Designing a nanobody against an FHA domain-containing protein

The target is an FHA domain-containing protein from Anaerovibrio, possibly just one domain of it. The site considered here is mostly a face of beta strands, bordered by loops. Everything said below about structures and binding comes from computational prediction, not measurement.

Target sequence: MAKDAKPVVEDIYAESQITPDEAVLTVLEAADEAMVGRRFAFGQSISIGRGADNDIVIQDGYVSHHHAVVELMNNLYVIQDLGSVNRTYVNGQEINGRQYLQSGDIINIGTVSFQFGR

Starting nanobody, 118 residues: QVQLQESGGGLVQAGGSLRLSCAGSGRSFSKRVMAWFRQAPGKEREFVSSIWPDGSSTVYRDSVKGRFTIARDNAANAVYLQMNSLKPEDTAVYYCAAYSGLGGFSYWGQGTQVTVSS

In silico complex, binder last:
Amino acid sequence: MAKDAKPVVEDIYAESQITPDEAVLTVLEAADEAMVGRRFAFGQSISIGRGADNDIVIQDGYVSHHHAVVELMNNLYVIQDLGSVNRTYVNGQEINGRQYLQSGDIINIGTVSFQFGR
Amino acid sequence: QVQLQESGGGLVQAGGSLRLSCAGSGRSFSKRVMAWFRQAPGKEREFVSSIWPDGSSTVYRDSVKGRFTIARDNAANAVYLQMNSLKPEDTAVYYCAAYSGLGGFSYWGQGTQVTVSS
């Protein structure tokens, strides 16, 4: 028998405030319409990829199994491309391994666009 | 296609307030994430704020949180930026922009100048 769906991990910022140690990735665009508008809140890190062991799982052939990770480092969030085949883009520019993120940055991975907010 | 025109800029003393307006055209205006960016002389254009199509999610640059408020009126095809407690470092040309897809924001207004004097 199927298990109940896991609880939705949204609205950890119910007071509409994001603390310095918490961030959100919001899906602005995706081939999978069910992903559009989803918000992925995280603290220290969040992983992105096609593999089921990622925090954000994108079922998209242009996405590598372990594609990218966003990590908090010294009060700054850094996105790191993990050697992806189709690369990772921030604000339309391919990143060279690692890059700091600022609120409002648009991250493109495969056919999915995220907006980063902290 | 979306066409955007900003208004409401001007000269204001530090501590003052201004309300920027962005008039949009086109059928897809109400379905797009809208944003404000700004550019000071000699600096790169930087994100200020964005708002989800239905207004349910907003993002702010850290330096403007608590001072600036983005809002939209889809019936009027308009986006607004209420700017309070203005500081000289808020001096810039402010641009309205519309999200266009994987490349990020591709539709831009001509900009409106905001000058904050001490």

Numbering runs sequentially along each chain and follows no antibody scheme. Mutations are always in the binder, and each mutant is made from, and compared with, the running best. At first that is the starting nanobody, which the model cannot place reliably on the target, so its residues have no dependable contacts.

Mutant 1. What does Gly103→Thr do, adding a small branched side chain to CDR3?

Result: It is inferior by the score. The placement remains uncertain, so no contact explains the drop, and the start stays the running best.

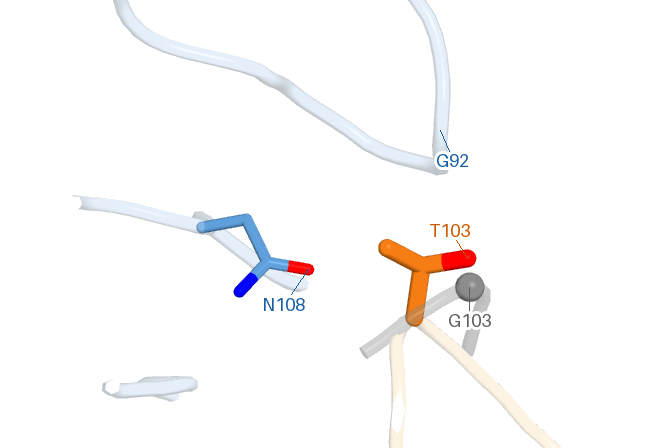
Gly103→Thr near target Gly92 and Asn108, with the old side chain gray, the new one orange and target residues blue. Dashes in these pictures mark polar contacts in a single prediction; the text counts only contacts that most of the models share.

Mutant 2. What happens when Tyr99→Met/Gly101→Tyr removes one aromatic ring from CDR3 and adds another two positions along?

Result: The pair is predicted to diminish binding and is dropped. No reliable pose emerges to tell the two effects apart.

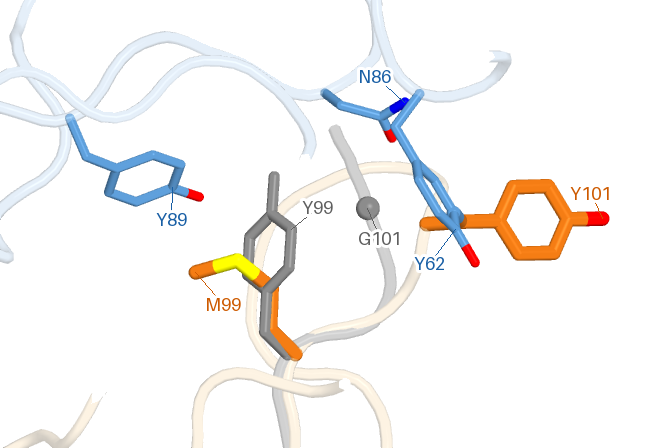
Tyr99→Met/Gly101→Tyr with target Tyr62, Asn86 and Tyr89, the old binder overlaid on the new pose.

Mutant 3. How does Ser50→Phe/Tyr99→Ser fare, with a larger side chain in CDR2 and a smaller one in CDR3?

Result: By the score it is inferior to the start. The binder still has no settled position, leaving the cause open.

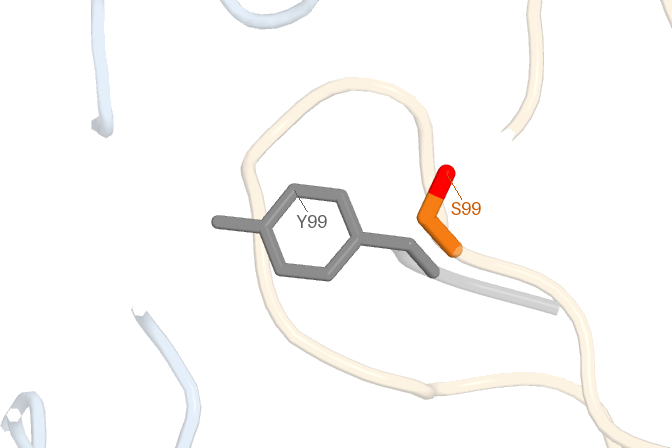
Tyr99→Ser, the old binder overlaid on the new pose, with no target residue near enough to draw.

Mutant 4. What comes of Val59→Leu/Phe105→Asp, which lengthens a CDR2 side chain and trades a CDR3 ring for an acid?

Result: Predicted binding diminishes, again without a trustworthy pose. Neither mutation is kept.

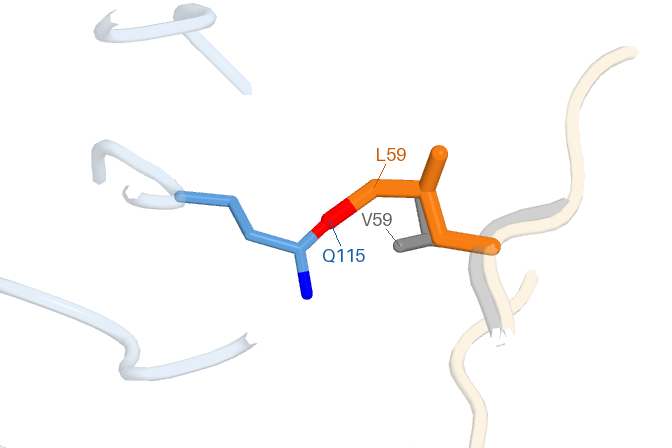
Val59→Leu near target Gln115, the old binder overlaid on the new pose.

Mutant 5. What is the effect of Ser50→Asp, a negative charge in CDR2?

Result: This mutant is inferior by the score and is set aside. Its docking is too uncertain to suggest why.

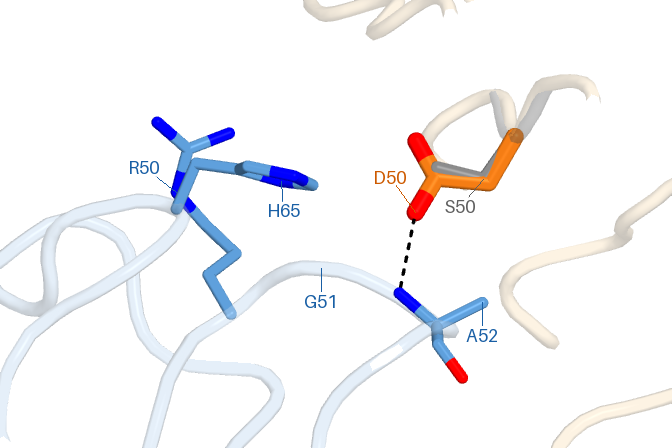
Ser50→Asp with target Arg50, Gly51, Ala52 and His65, the old binder overlaid on the new pose.

Mutant 6. What follows from Phe105→Tyr, which adds a hydroxyl to a CDR3 ring?

Result: It is predicted to boost binding and becomes the running best. The nanobody now takes a defined position, with Tyr105 resting against target Ile106 and hydrogen bonding to target Gln115. Both rings could cover the isoleucine, but only tyrosine offers a polar tip, which probably helps fix the orientation.

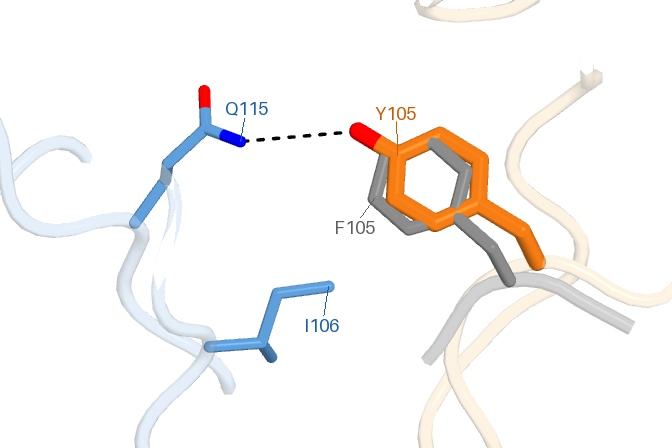
Phe105→Tyr with target Ile106 and Gln115.

Mutant 7. Binder Val59 lies against target Ser103, while binder Tyr99 packs against target Leu28 and Ile106 and hydrogen bonds to Glu29 and Ser113. What does Val59→Thr/Tyr99→Phe do?

Result: Predicted binding diminishes sharply, and the defined pose is lost. Phenylalanine lacks the hydroxyl that likely made those hydrogen bonds, but the more polar residue at 59 may also contribute.

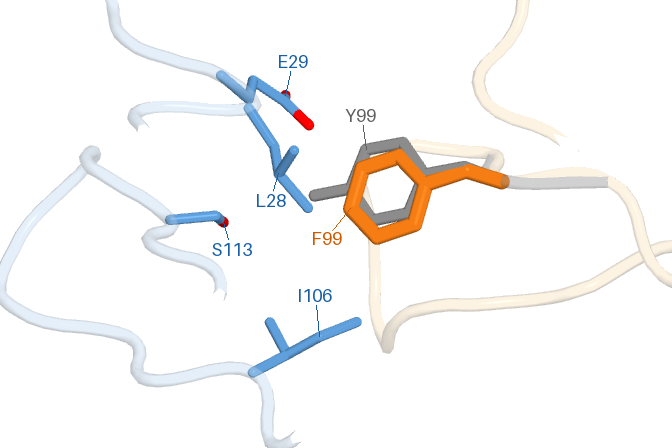
Tyr99→Phe with target Leu28, Glu29, Ile106 and Ser113, overlaid on the earlier pose.

Mutant 8. Binder Ser50 hydrogen bonds to target Gln115, and Val59 contacts target Ser103. How does Ser50→Asp/Val59→Pro compare?

Result: It is far inferior by the score, with no reliable placement. Aspartate may bury an unpaired charge and proline may distort the binder's strand, though either could be responsible.

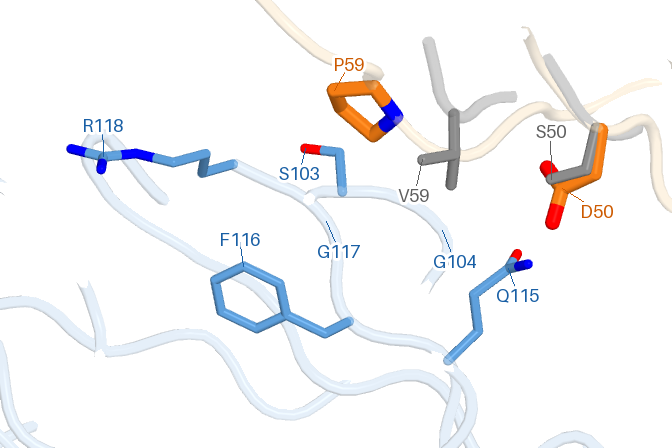
Ser50→Asp/Val59→Pro with target Ser103, Gly104, Gln115 and Arg118, overlaid on the earlier pose.

Mutant 9. What happens with Val59→Asn alone, at that same contact with target Ser103?

Result: The mutation is predicted to diminish binding greatly, and the pose becomes uncertain. This isolates position 59, where valine's compact, nonpolar shape seems to matter. The Tyr105 design remains the running best.

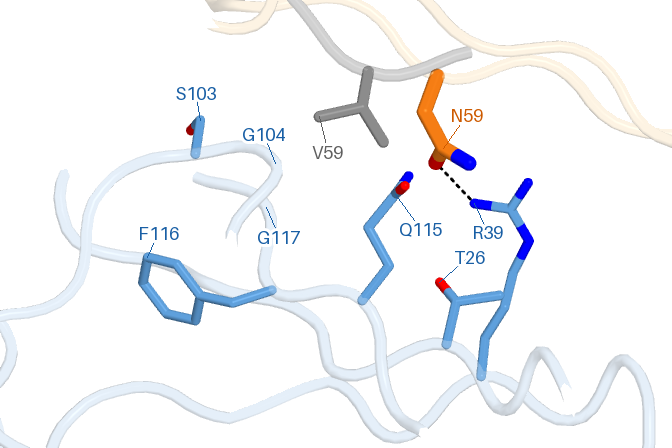
Val59→Asn with target residues including Ser103, Gly104 and Gln115.

Mutant 10. Binder Ser57 only grazes target Arg39, and Leu102 hydrogen bonds through its backbone to target Glu29. What comes of Ser57→Tyr/Leu102→Gly?

Result: The pair is far superior by the score, and both mutations carry forward. Tyr57 packs against target Thr26 and Arg39, while Gly102 keeps the backbone bond. The ring plausibly covers surface that serine could not reach, and glycine may let CDR3 settle closer, but their shares cannot be separated.

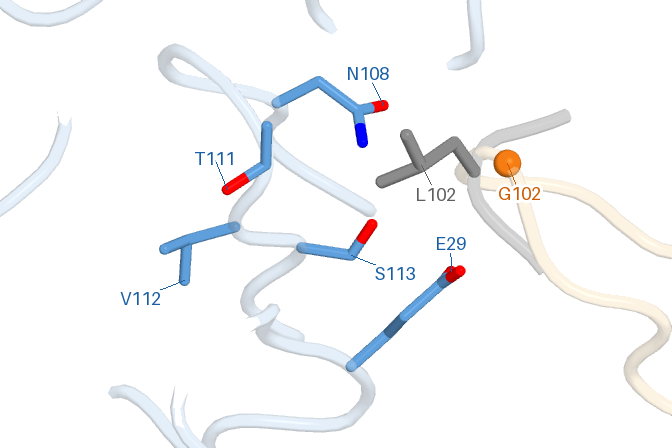
Leu102→Gly with target Glu29, Asn108 and Ser113.

Mutant 11. Binder Val33, in CDR1, just brushes target Leu28. What is the effect of Val33→Lys?

Result: Predicted binding diminishes steeply, and the binder is no longer placed with confidence. A long, charged side chain probably fits poorly beside the hydrophobic leucine. Valine stays.

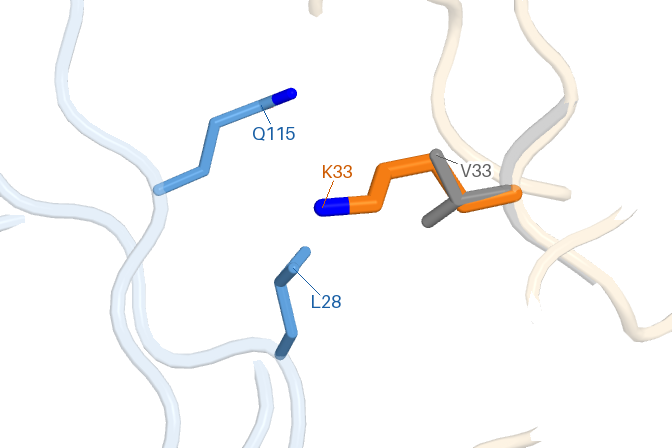
Val33→Lys with target Leu28 and Gln115, overlaid on the earlier pose.

Mutant 12. Binder Val33 lightly touches target Leu28, as Gly103 does target Glu29, Ile106, Asn108 and Ser113. How does Val33→Pro/Gly103→Thr fare?

Result: It is predicted to boost binding and becomes the running best. Pro33 keeps the faint Leu28 contact, Thr103 rests on target Gly92, and Gly102 gains backbone hydrogen bonds to target Asn108 and Ser113. Tyr57 loses its packing on Thr26. A better seated CDR3 may explain the gain. Since threonine alone was inferior in mutant 1, any benefit from it apparently depends on the surrounding sequence.

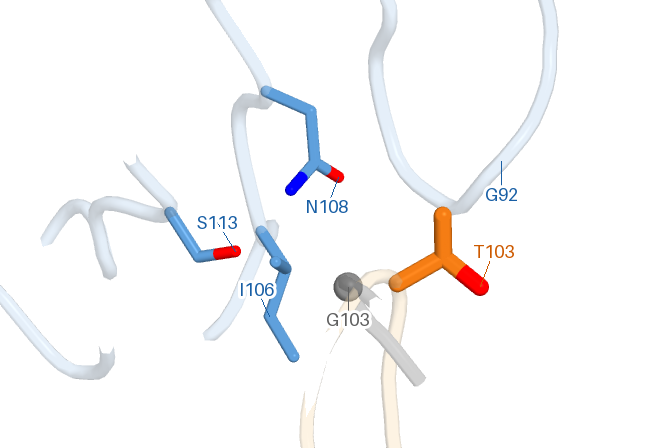
Gly103→Thr with target Gly92, Ile106, Asn108 and Ser113.

Mutant 13. Binder Tyr57 now lies against target Val24 and Arg39. What does Tyr57→Ile do?

Result: By the score it is far inferior. Ile57 still packs, against target Thr26 and Arg39, but not Val24. Being hydrophobic seems insufficient here, perhaps because a flat ring lies better along the arginine and reaches farther.

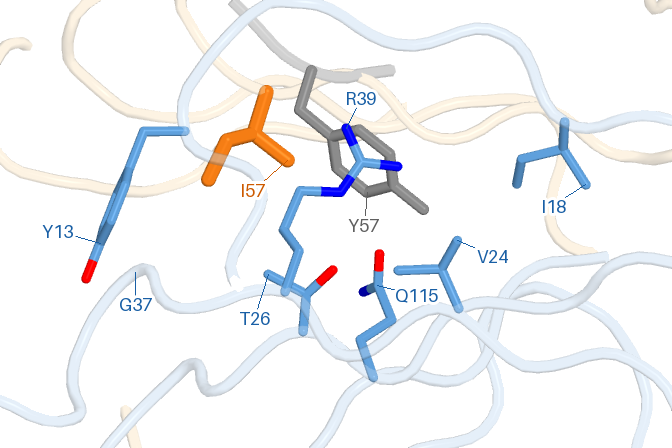
Tyr57→Ile with target residues including Val24, Thr26 and Arg39.

Mutant 14. What about Tyr57→Glu, putting an acid where the ring meets target Val24 and Arg39?

Result: A large loss of binding is predicted, and the pose is no longer dependable. Glutamate could in principle pair with arginine, but that apparently cannot replace the ring's packing.

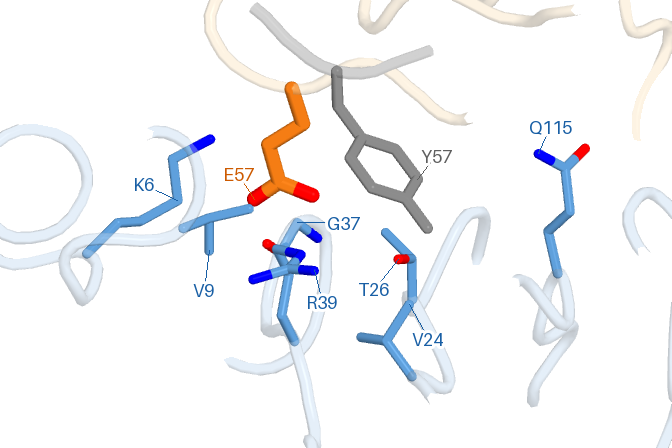
Tyr57→Glu with target residues including Val24, Thr26 and Arg39.

Mutant 15. Binder Thr58 has no consistent target contact, while Tyr99 packs against target Leu28 and Ile106. What follows from Thr58→Ala/Tyr99→Arg?

Result: The mutant is far inferior by the score and cannot be docked reliably. A charge on that hydrophobic patch is the likelier cause, although an indirect effect of Ala58 is not excluded.

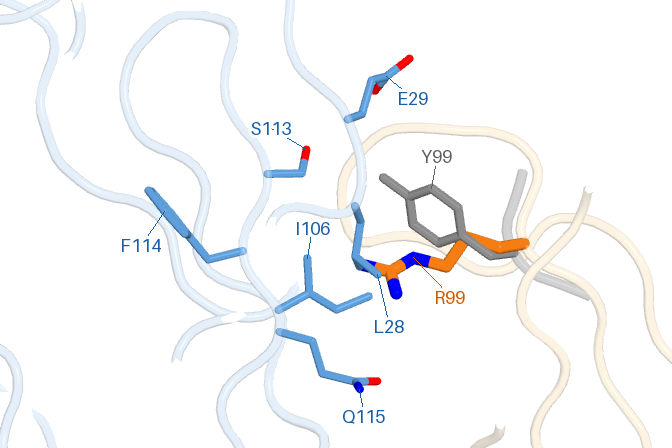
Tyr99→Arg with target residues including Leu28, Glu29 and Ile106, overlaid on the earlier pose.

Mutant 16. How does Tyr57→Arg compare, with a positive charge replacing the ring beside target Val24 and Arg39?

Result: It is predicted to diminish binding heavily, leaving no clear pose. Repulsion from Arg39 may contribute, but the missing aromatic ring is what all three replacements share. Tyr57 stays.

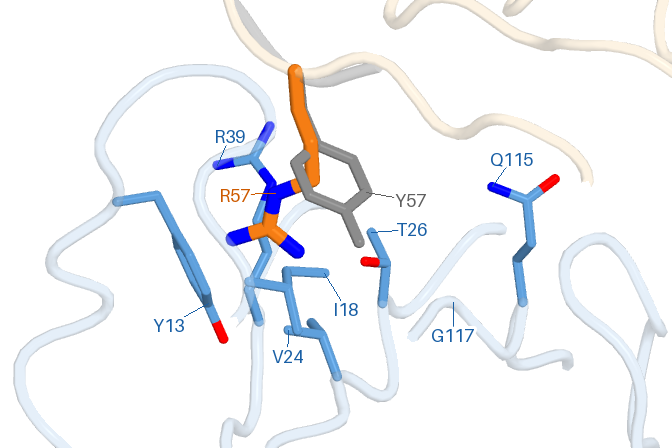
Tyr57→Arg with target residues including Val24, Thr26 and Arg39, overlaid on the earlier pose.

Mutant 17. Binder Val59 contacts target Ser103, and the Gly102 backbone hydrogen bonds to target Glu29, Asn108 and Ser113. What happens with Val59→Glu/Gly102→Leu?

Result: Predicted binding diminishes markedly, and the placement turns uncertain. Leucine at 102 allowed a defined pose earlier, which casts suspicion on Glu59, though leucine might crowd the loop as it now sits. Both are dropped.

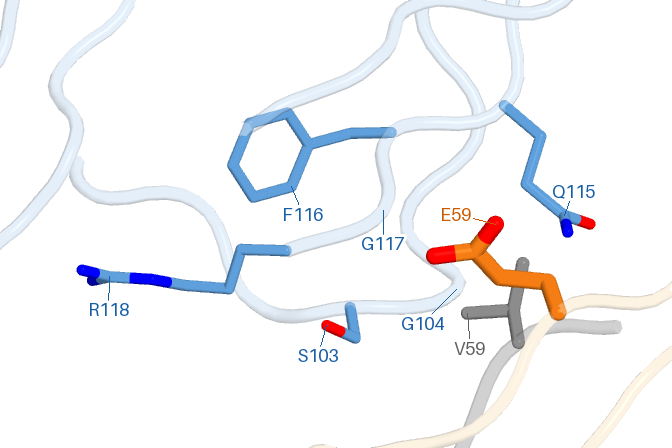
Val59→Glu with target residues including Ser103, Gly104 and Arg118.

Mutant 18. Binder Thr103 rests on target Gly92, and binder Gly104 makes slight contact with target Ile106. What comes of Thr103→Pro/Gly104→Asn?

Result: The pair is superior by the score and becomes the running best. Pro103 keeps the Gly92 contact, Asn104 skims target Asn91, Gly92 and Ile106, and Gly102 loses its bond to Asn108. These contacts do not clearly explain the gain. Adding proline and removing glycine may stiffen CDR3 in a suitable shape.

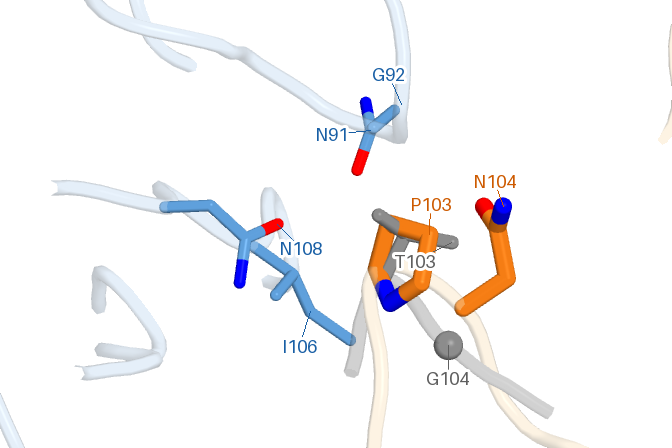
Thr103→Pro/Gly104→Asn with target Asn91, Gly92, Ile106 and Asn108.

Mutant 19. Binder Pro103 packs against target Gly92, while binder Ser106 has no lasting target contact. What does Pro103→Glu/Ser106→Gly do?

Result: It is predicted to diminish binding and is not kept. Glu103 packs against both Gly92 and Asn108, so lost contact is not the explanation. Either mutation could make the loop more flexible.

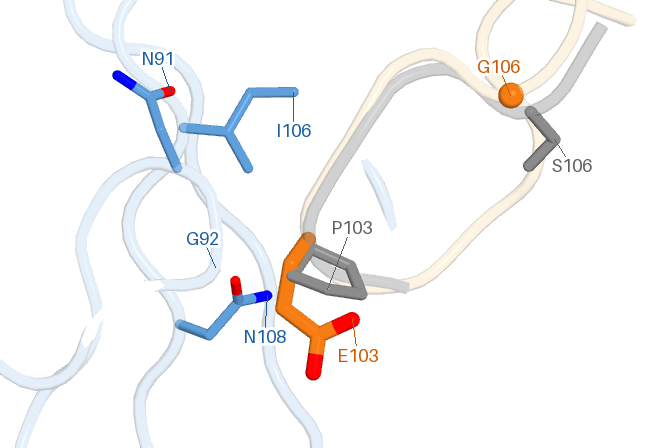
Pro103→Glu/Ser106→Gly with target Asn91, Gly92, Ile106 and Asn108.

The overall best is mutant 18, which carries Val33→Pro/Ser57→Tyr/Leu102→Gly/Gly103→Pro/Gly104→Asn/Phe105→Tyr. It is far superior to the start by the score, and its interface is predicted with confidence.

Final sequence: QVQLQESGGGLVQAGGSLRLSCAGSGRSFSKRPMAWFRQAPGKEREFVSSIWPDGSYTVYRDSVKGRFTIARDNAANAVYLQMNSLKPEDTAVYYCAAYSGGPNYSYWGQGTQVTVSS

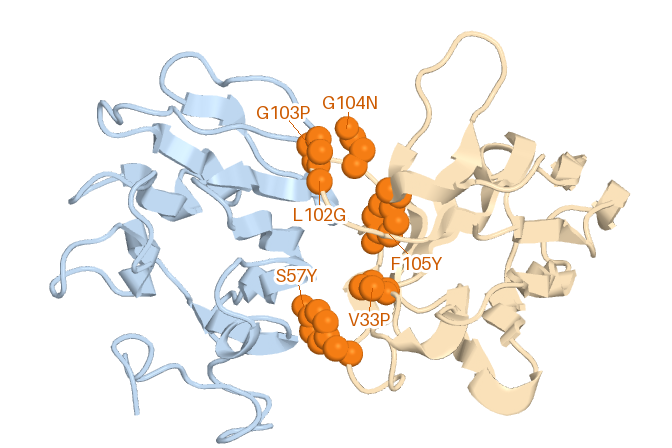
The whole final complex, target pale blue and binder pale orange, with side chains that differ from the start as orange spheres.

What does this target want from a binder? The predictions favor aromatic rings laid across its strands, with hydrogen bonds to nearby polar residues. Binder Tyr105 covers target Ile106 and bonds to Gln115, and binder Tyr57 lies on target Val24 and Arg39. Single mutations support tyrosine at both. Binder Tyr99 covers target Leu28, Glu29 and Ile106 and bonds to Glu29 and Ser113, though it was only ever replaced alongside another mutation.

Around these, the predictions favor compact residues: serine at binder 50 to bond with target Gln115, valine at 59, and a small nonpolar residue at 33. In CDR3 they favor Gly102, whose backbone bonds to target Glu29 and Ser113, followed by Pro103 against target Gly92 and then Asn104, all gained in pairs of mutations. Three untested binder residues complete the modelled interface: Trp52 on target Thr26, Leu28 and Gly37, framework Phe47 on target Ser103 and Gly104, and framework Lys65 bonding to the backbone of target Arg118.

The predictions disfavor removing the ring at 57, a polar residue at 59, and a charge at 33 or 50. With less certainty, they also argue against replacing Tyr99 or loosening CDR3.